The surface this antibody covered had three parts: a stretch of beta strands, an acidic loop, and a helix carrying a leucine between charged neighbors. It belonged to a transcriptional coactivator p15 (PC4) C-terminal domain-containing protein from the Terrabacteria group. All structures and binding outcomes here were computed, and none came from an assay.

Target sequence: MAYKKPEITNKIVQHVGEISTTNSGYKKELNLVSWNEGEAKYDIRDWSEDHLRSSKGITLSLEELKQLKVLIDKELVRIK

Starting antibody Fv: VH: QVQLVESGPGRVKPSQTLSLTCTVSGDPIRNPIDSYNWIRQPAGKELEWIGRIYVSGSANYNPSLKSRVTISVDRSKNEFSLTLNSVTAADTAVYFCGRKEVYKYAHYWGQGTLVTVSS VL: AIQMTQSPSTLSASVGDRVTITCRASQDIYTTLAWYQQKPGKAPKLLIYDASKLQSGVPTRFSGSGSGTEFTLTISSLQPDDFASYYCQQSGSPGTFGRGTKVEIK

Folding the sequences together gives this model.
């Protein structure tokens, strides 16, 4: 008999946008995602077209998203 | 100024459906990260979270109530609602609606409405 | 499901006392915990979010601490307005409340 571990669930609460398409055909996206019925947070990861499968990724609070923007803007200025 | 007002019948018969509406004024239901919540409290008892809904229509529910509860949102009316099926006396409580604004770190609650389940 | 164990259930105190209320989660919730104050017949009022961050307009005598599984709300010098019930809430999934602590006049 196979032992089954608890599955992590997700709901994409809001699609924010596509960052890129990967070689496998997955799309790297920024979304608002509810993990395990939790409060929605920002999330960056690769998703299959039907959103049934995903890669590992990162979850960001709103404050982390704001700080990431600051760092991105600063880096993009620096490398001009 | 953002205000929330609960409305609906104050009394519901056992086995029937409890339906409440929360009307939001002073700002639209628009921001995708904000959540719209229902909580309840029986007299002299603990607060119980019922669920939340986002403007997208995505919702999360308290597992103890999930089989009987539905929350919905209507952007055009600037309202969100609670439906609780098959009520019993245990569902008698003050029901509060709430708006959690993430960007501004603000929480708004209605004044609450008593719903009594009795025959 | 995450259980929130709040203690004490009732606390008697005098104006000026330092009051400490604890909340224990059945599993690691990092800092996804809120503290609410509620007076009879009123909606709950948010005091502390993310375990330790003071909500705007809340007096600085209120403070929160903790992470992981153990959290504390402290009132440094109890005022007459602070006699109320206090609830912790795990604000992630599924937003479970503790059973509350009633702070009464001694």
């Amino acid at each position: 008999m196979a032992y089954k571990k608890p599955e992590i669930t997700n709901k994409i609460v809001q699609h924010v946008g596509e960052i890129s398409t990967t070689n496998s055909g997955y799309k790297k996206e920024l979304n608002l995602v509810s993990w395990n019925e939790g409060e929605a947070k920002y999330d960056i990861r690769d998703w299959s077209e039907d959103h049934l499968r995903s890669s590992k990724g990162i979850t960001l609070s709103l404050e982390e998203l704001k700080q990431l923007k600051v760092l991105i803007d600063k880096e993009l200025v620096r490398i001009k | 100024q953002v205000q929330l007002v609960e409305s609906g019948p104050g009394r519901v018969k056992p086995s029937q459906t409890l339906s409440l509406t929360c009307t939001v004024s002073g700002d639209p239901i628009r921001n995708p990260i904000d959540s719209y919540n229902w909580i309840r409290q029986p007299a002299g008892k603990e607060l119980e979270w019922i669920g939340r809904i986002y403007v997208s229509g995505s919702a999360n529910y308290n597992p103890s109530l999930k089989s009987r509860v539905t929350i919905s949102v209507d952007r055009s009316k600037n309202e969100f609602s609670l439906t609780l099926n098959s009520v019993t006396a245990a569902d008698t409580a003050v029901y509060f609606c709430g708006r959690k604004e993430v960007y501004k770190y603000a929480h708004y609650w209605g004044q609450g409405t008593l719903v009594t389940v009795s025959s | 499901a995450i259980q929130m164990t709040q203690s004490p259930s009732t606390l008697s105190a005098s104006v000026g006392d330092r009051v400490t209320i604890t909340c224990r989660a059945s599993q690691d919730i990092y800092t996804t915990l809120a503290w609410y104050q509620q007076k009879p017949g009123k909606a709950p009022k948010l005091l502390i979010y993310d375990a330790s961050k003071l909500q705007s307009g809340v007096p600085t005598r209120f403070s929160g601490s903790g992470s992981g599984t153990e959290f504390t709300l402290t009132i440094s010098s109890l005022q007459p307005d602070d006699f109320a019930s206090y609830y912790c809430q795990q604000s992630g999934s599924p937003g479970t409340f503790g059973r509350g602590t009633k702070v009464e006049i001694k």

The prefixes H: and L: mark the binder's heavy and light chains, and residues without a prefix belong to the target. Numbering runs sequentially along each chain rather than following an antibody scheme. Each mutant was built from, and compared with, the best design so far: the incumbent.

The first mutant combined H:S58E, H:V102Y and L:G92T. H:S58 had rested on V13 and H:V102 on L62, while L:G92 grazed the acidic loop at E37 to E39. The predicted classification was affinity-reducing. The glutamate kept V13, but the tyrosine left L62 to hydrogen-bond with E39, and L:S93 lost its bond to N36. Those losses may have outweighed new loop contacts from L:S91 and L:P94.

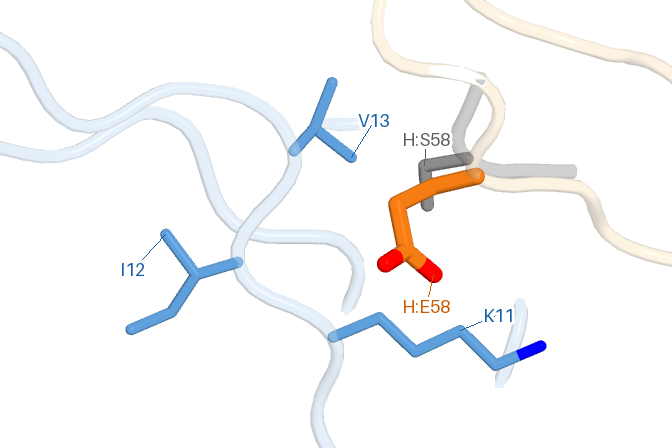
H:S58E beside K11, I12 and V13, with the old side chain gray, the new one orange and target residues blue. Dashes in these pictures mark polar contacts in a single prediction; the discussion ignores those that don't recur across predictions.

Next came H:Y54L, H:Y103T and L:S93V. H:Y54 had lain against V13 and A40 and bonded to the A40 backbone, H:Y103 had covered L62 and K66, and L:S93 had touched E37 and bonded to the N36 backbone. With these substitutions, the complex was predicted to be far weaker. No reliable pose emerged, though removing two hydrogen-bonding side chains was a plausible cause.

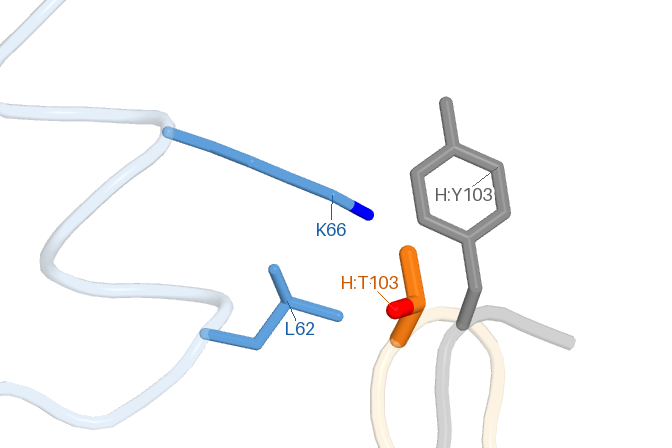
H:Y103T near L62 and K66, with the mutant overlaid on the incumbent's pose.

H:I33G and H:S58N replaced an isoleucine nestled against the target's L32 and Y42, and the serine on V13. In the model, they rendered the binder much less sticky toward the target. Its placement became uncertain, perhaps because glycine left nothing to cover that hydrophobic patch.

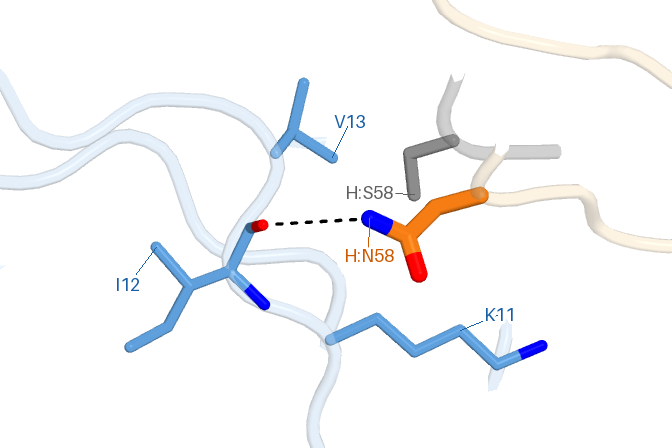
H:S58N alongside K11, I12 and V13.

H:S58T and H:Y103L revisited the serine on V13 and the tyrosine on L62 and K66. The computed classification was roughly affinity-neutral, so the incumbent stayed. Threonine added contact with K11, while leucine kept L62 but let go of K66. A small gain and a small loss may have canceled.

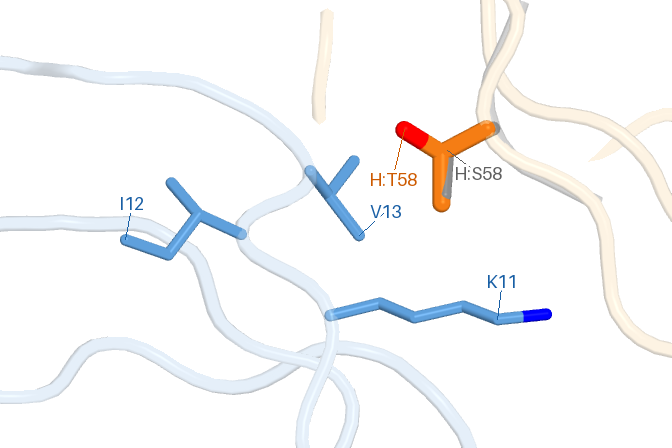
H:S58T with K11, I12 and V13.

H:N60S and L:T32S changed an asparagine hydrogen-bonded to S34 and E37, and a threonine that brushed K41. When they were introduced, the modeled complex was weaker. H:S60 held E37 but lost S34, and L:S32 made no lasting contact. Serine was probably too short to span both of the asparagine's partners.

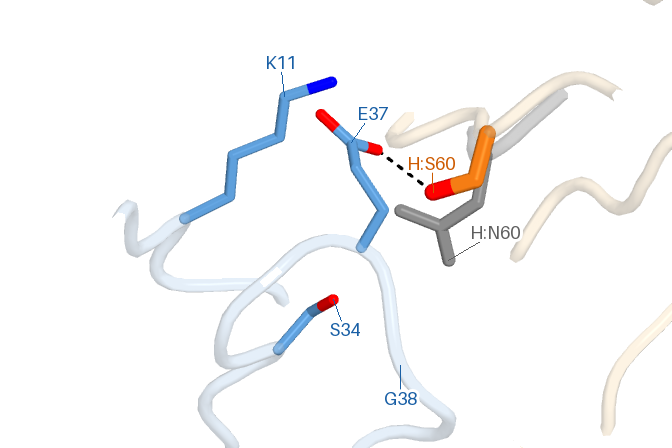
H:N60S among K11, S34, E37 and G38.

H:I33L, H:R52Y and H:Y54F arrived together. H:I33 had covered the target's L32 and Y42, H:R52 had touched E39 and bonded to the E37 backbone, and H:Y54 had engaged V13 and A40. The trio left the binder far less sticky in the prediction, with no trustworthy pose. Losing arginine's charge beside the acidic loop, or the hydroxyl of H:Y54, could have contributed.

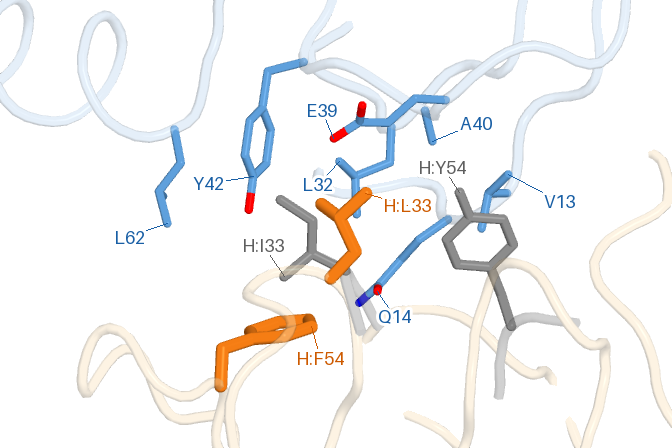
H:I33L and H:Y54F with target residues including V13, L32, A40 and Y42.

Another mutant carried H:Y103E, L:S91N and L:P94G. The tyrosine had leaned on L62 and K66, the serine had skimmed E39, and the proline had no stable contact. The predicted classification was affinity-enhancing, and all three substitutions entered the incumbent. H:E103 kept L62 and formed a salt bridge with K66. L:N91 and L:G94 made backbone-to-backbone hydrogen bonds with E39 and E37, respectively, and L:K53 paired with E63. Charge matching and a light-chain loop freed from proline's constraint may both have helped, but neither was tested alone.

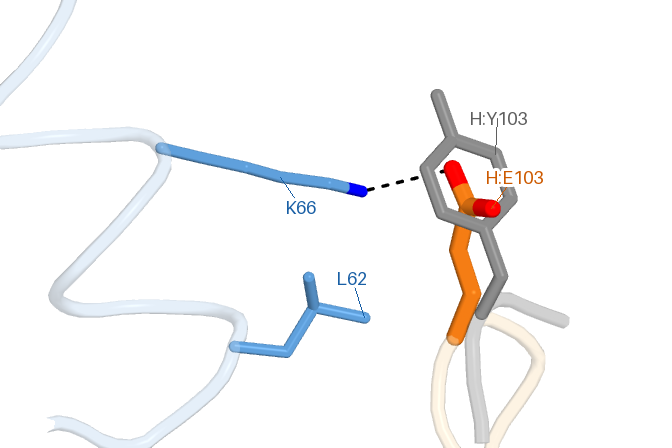
H:Y103E beside L62 and K66.

H:N60D and L:G94H then altered the asparagine bridging S34 and E37, and the glycine newly bonded to E37. With both introduced, the computed complex was much weaker. Aspartate traded its partners for a salt bridge with K11, and histidine bonded to E37 without the backbone pairing. H:Y54 also lost its A40 hydrogen bond, and H:E103 sat near the like-charged E63. One new salt bridge apparently could not repay such widespread disruption.

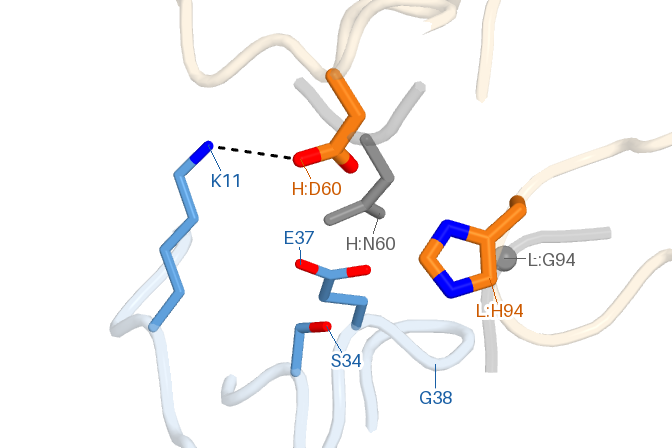
H:N60D and L:G94H around K11, S34, E37 and G38.

H:P32G and L:S93L replaced a proline resting on Q14 and the serine bonded to N36. They rendered the modeled binder far less sticky. Glycine lost Q14, leucine touched N36 without bonding, and the backbone bonds from L:N91 and L:G94 both vanished. The serine may have been helping to hold that loop in register.

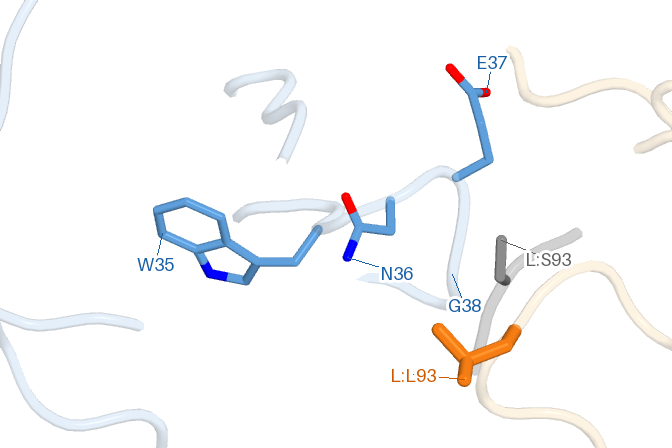
L:S93L next to W35, N36, E37 and G38.

H:P32L, H:N60K and H:K100N changed the proline on Q14, the asparagine on S34 and E37, and a lysine salt-bridged to E39. The prediction classed this mutant as strongly affinity-reducing. It gave no dependable pose, but asparagine could not have preserved the charge pairing with E39, which was one likely cost.

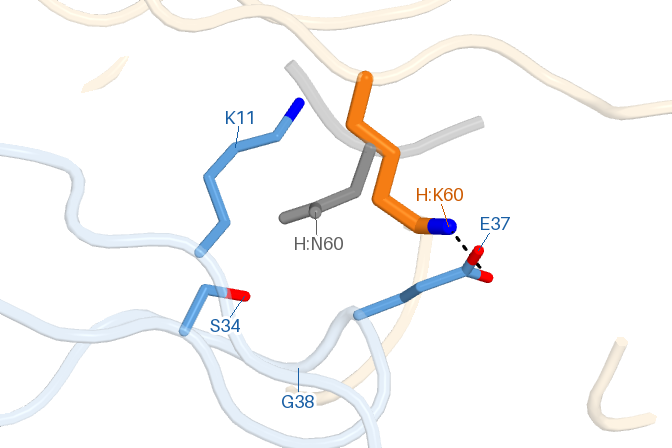
H:N60K near K11, S34, E37 and G38.

H:K100H and L:G94N swapped that same lysine on E39 and the glycine on E37. Once they were introduced, the complex was expected to be far weaker. Its geometry was unresolved. Mostly neutral histidine was probably a poor partner for E39, and asparagine may have restricted the light-chain loop.

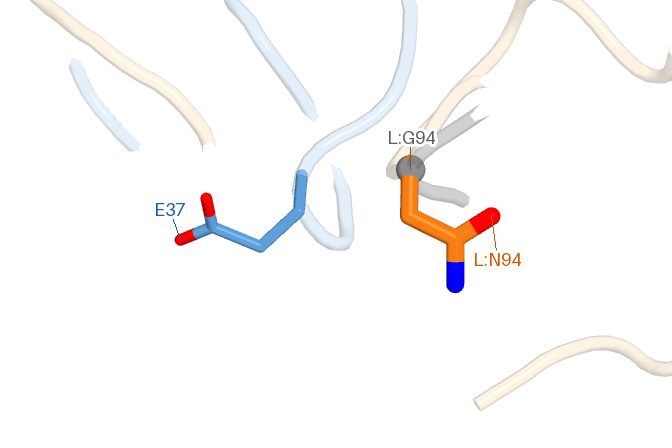
L:G94N beside E37, with the mutant placed on the incumbent's pose.

H:A59L, L:N91S and L:S93P involved three hydrogen-bonding residues, whose partners had been K11, E39 and N36, respectively. In the calculation, they made the binder less sticky. H:L59 kept its backbone bond to K11. L:S91 and L:P93 still touched their partners but no longer bonded to them, and L:G94 lost its bond too, suggesting that the damage lay in the light chain.

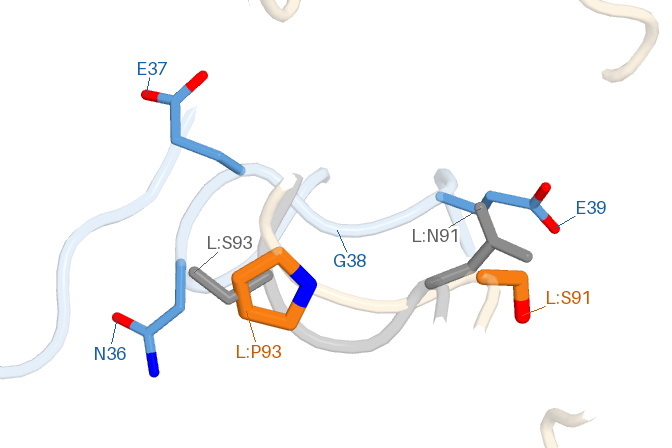
L:S93P and L:N91S along N36, E37, G38 and E39.

L:T32Y and L:G94L enlarged the threonine that grazed K41 and the glycine bonded to E37. The computed classification was sharply affinity-reducing. The binder shifted, with the tyrosine landing on the target's V13, Q14 and L32. Leucine made no consistent contact, L:N91 left E39, and L:K53 left E63. The tyrosine's new contacts seemed a poor exchange for the original arrangement.

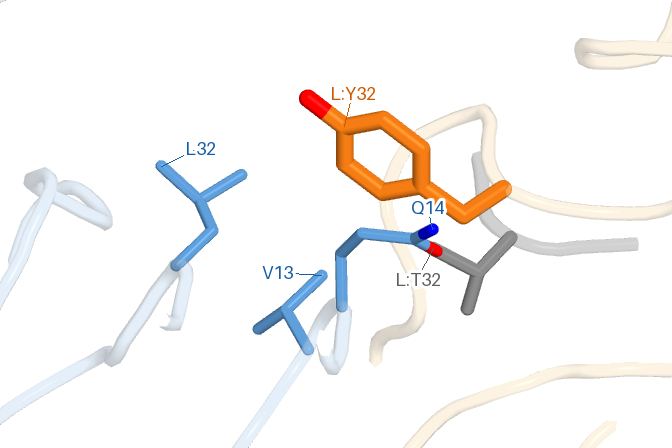
L:T32Y with the target's V13, Q14 and L32, the old binder overlaid on the new pose.

H:Y54R, H:E103S and L:G94Q replaced the tyrosine on V13 and A40, the glutamate on L62 and K66, and the glycine on E37. When these went in, the predicted complex was much weaker. No pose was clear enough to explain why, and any of the three could have been responsible.

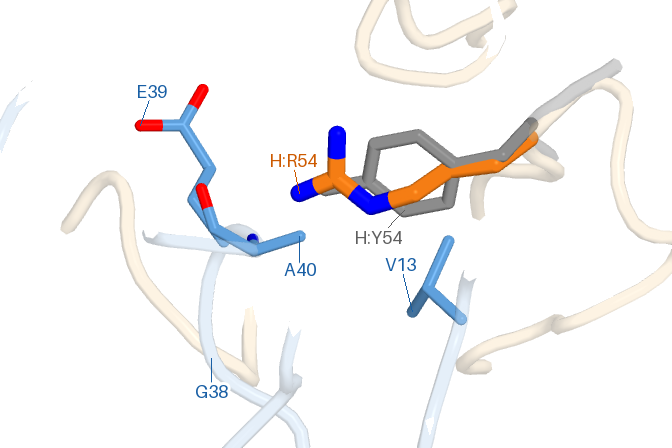
H:Y54R near V13, G38, E39 and A40, with the mutant superimposed on the incumbent's pose.

H:S58V and H:Y105K changed the serine on V13 and a tyrosine that touched and hydrogen-bonded to E63. In the model, they rendered the binder stickier, and both joined the incumbent. Valine contacted K11 as well as V13, while lysine formed a salt bridge with E63 as L:K53 lost its own. Nonpolar packing and charge pairing were both plausible contributors, though their shares could not be separated.

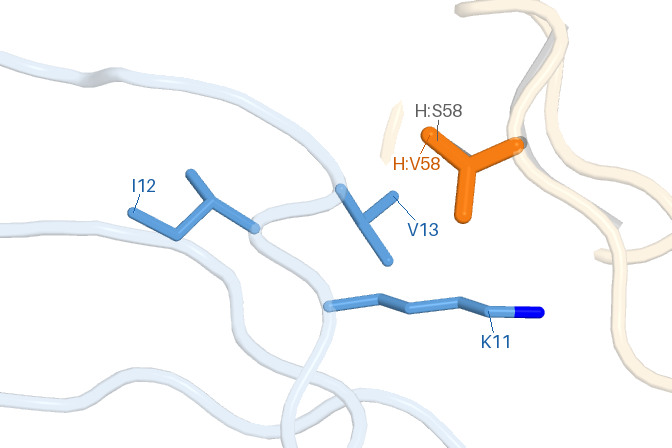
H:S58V against K11, I12 and V13.

The best design overall carried H:S58V, H:Y103E, H:Y105K, L:S91N and L:P94G. It had a confidently modeled interface and was predicted to bind far better than the start.

Final sequence: VH: QVQLVESGPGRVKPSQTLSLTCTVSGDPIRNPIDSYNWIRQPAGKELEWIGRIYVSGVANYNPSLKSRVTISVDRSKNEFSLTLNSVTAADTAVYFCGRKEVEKKAHYWGQGTLVTVSS VL: AIQMTQSPSTLSASVGDRVTITCRASQDIYTTLAWYQQKPGKAPKLLIYDASKLQSGVPTRFSGSGSGTEFTLTISSLQPDDFASYYCQQNGSGGTFGRGTKVEIK

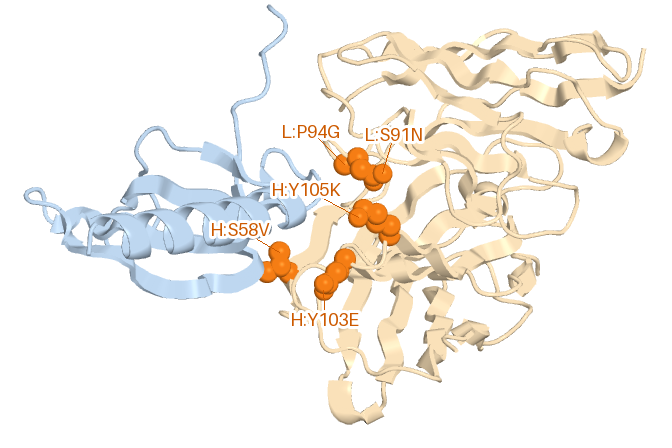
The final complex, with the target pale blue, the binder pale orange and the substituted side chains as orange spheres.

On the strands, the predictions favored hydrophobic cover: H:P32 on Q14, H:I33 on the target's L32 and Y42, H:Y54 on V13 with its bond to A40, and H:V58 on K11 and V13. On the helix, they favored opposite charges, H:E103 for K66 and H:K105 for E63, with a compact H:V102 against L62.

At the acidic loop, they favored positive charges at H:R52 and H:K100, an asparagine at H:N60 bridging S34 and E37, and hydrogen bonds to the target's backbone from L:N91, L:S93 and L:G94. Every mutant that replaced H:Y54, H:N60, H:K100, L:S93 or L:G94 fared worse, although always with other substitutions alongside. With that caveat, the changes to avoid were those that stripped the hydrophobic cover, removed the charge facing E39, added bulk at L:G94, or traded the loop's hydrogen bonds for packing alone.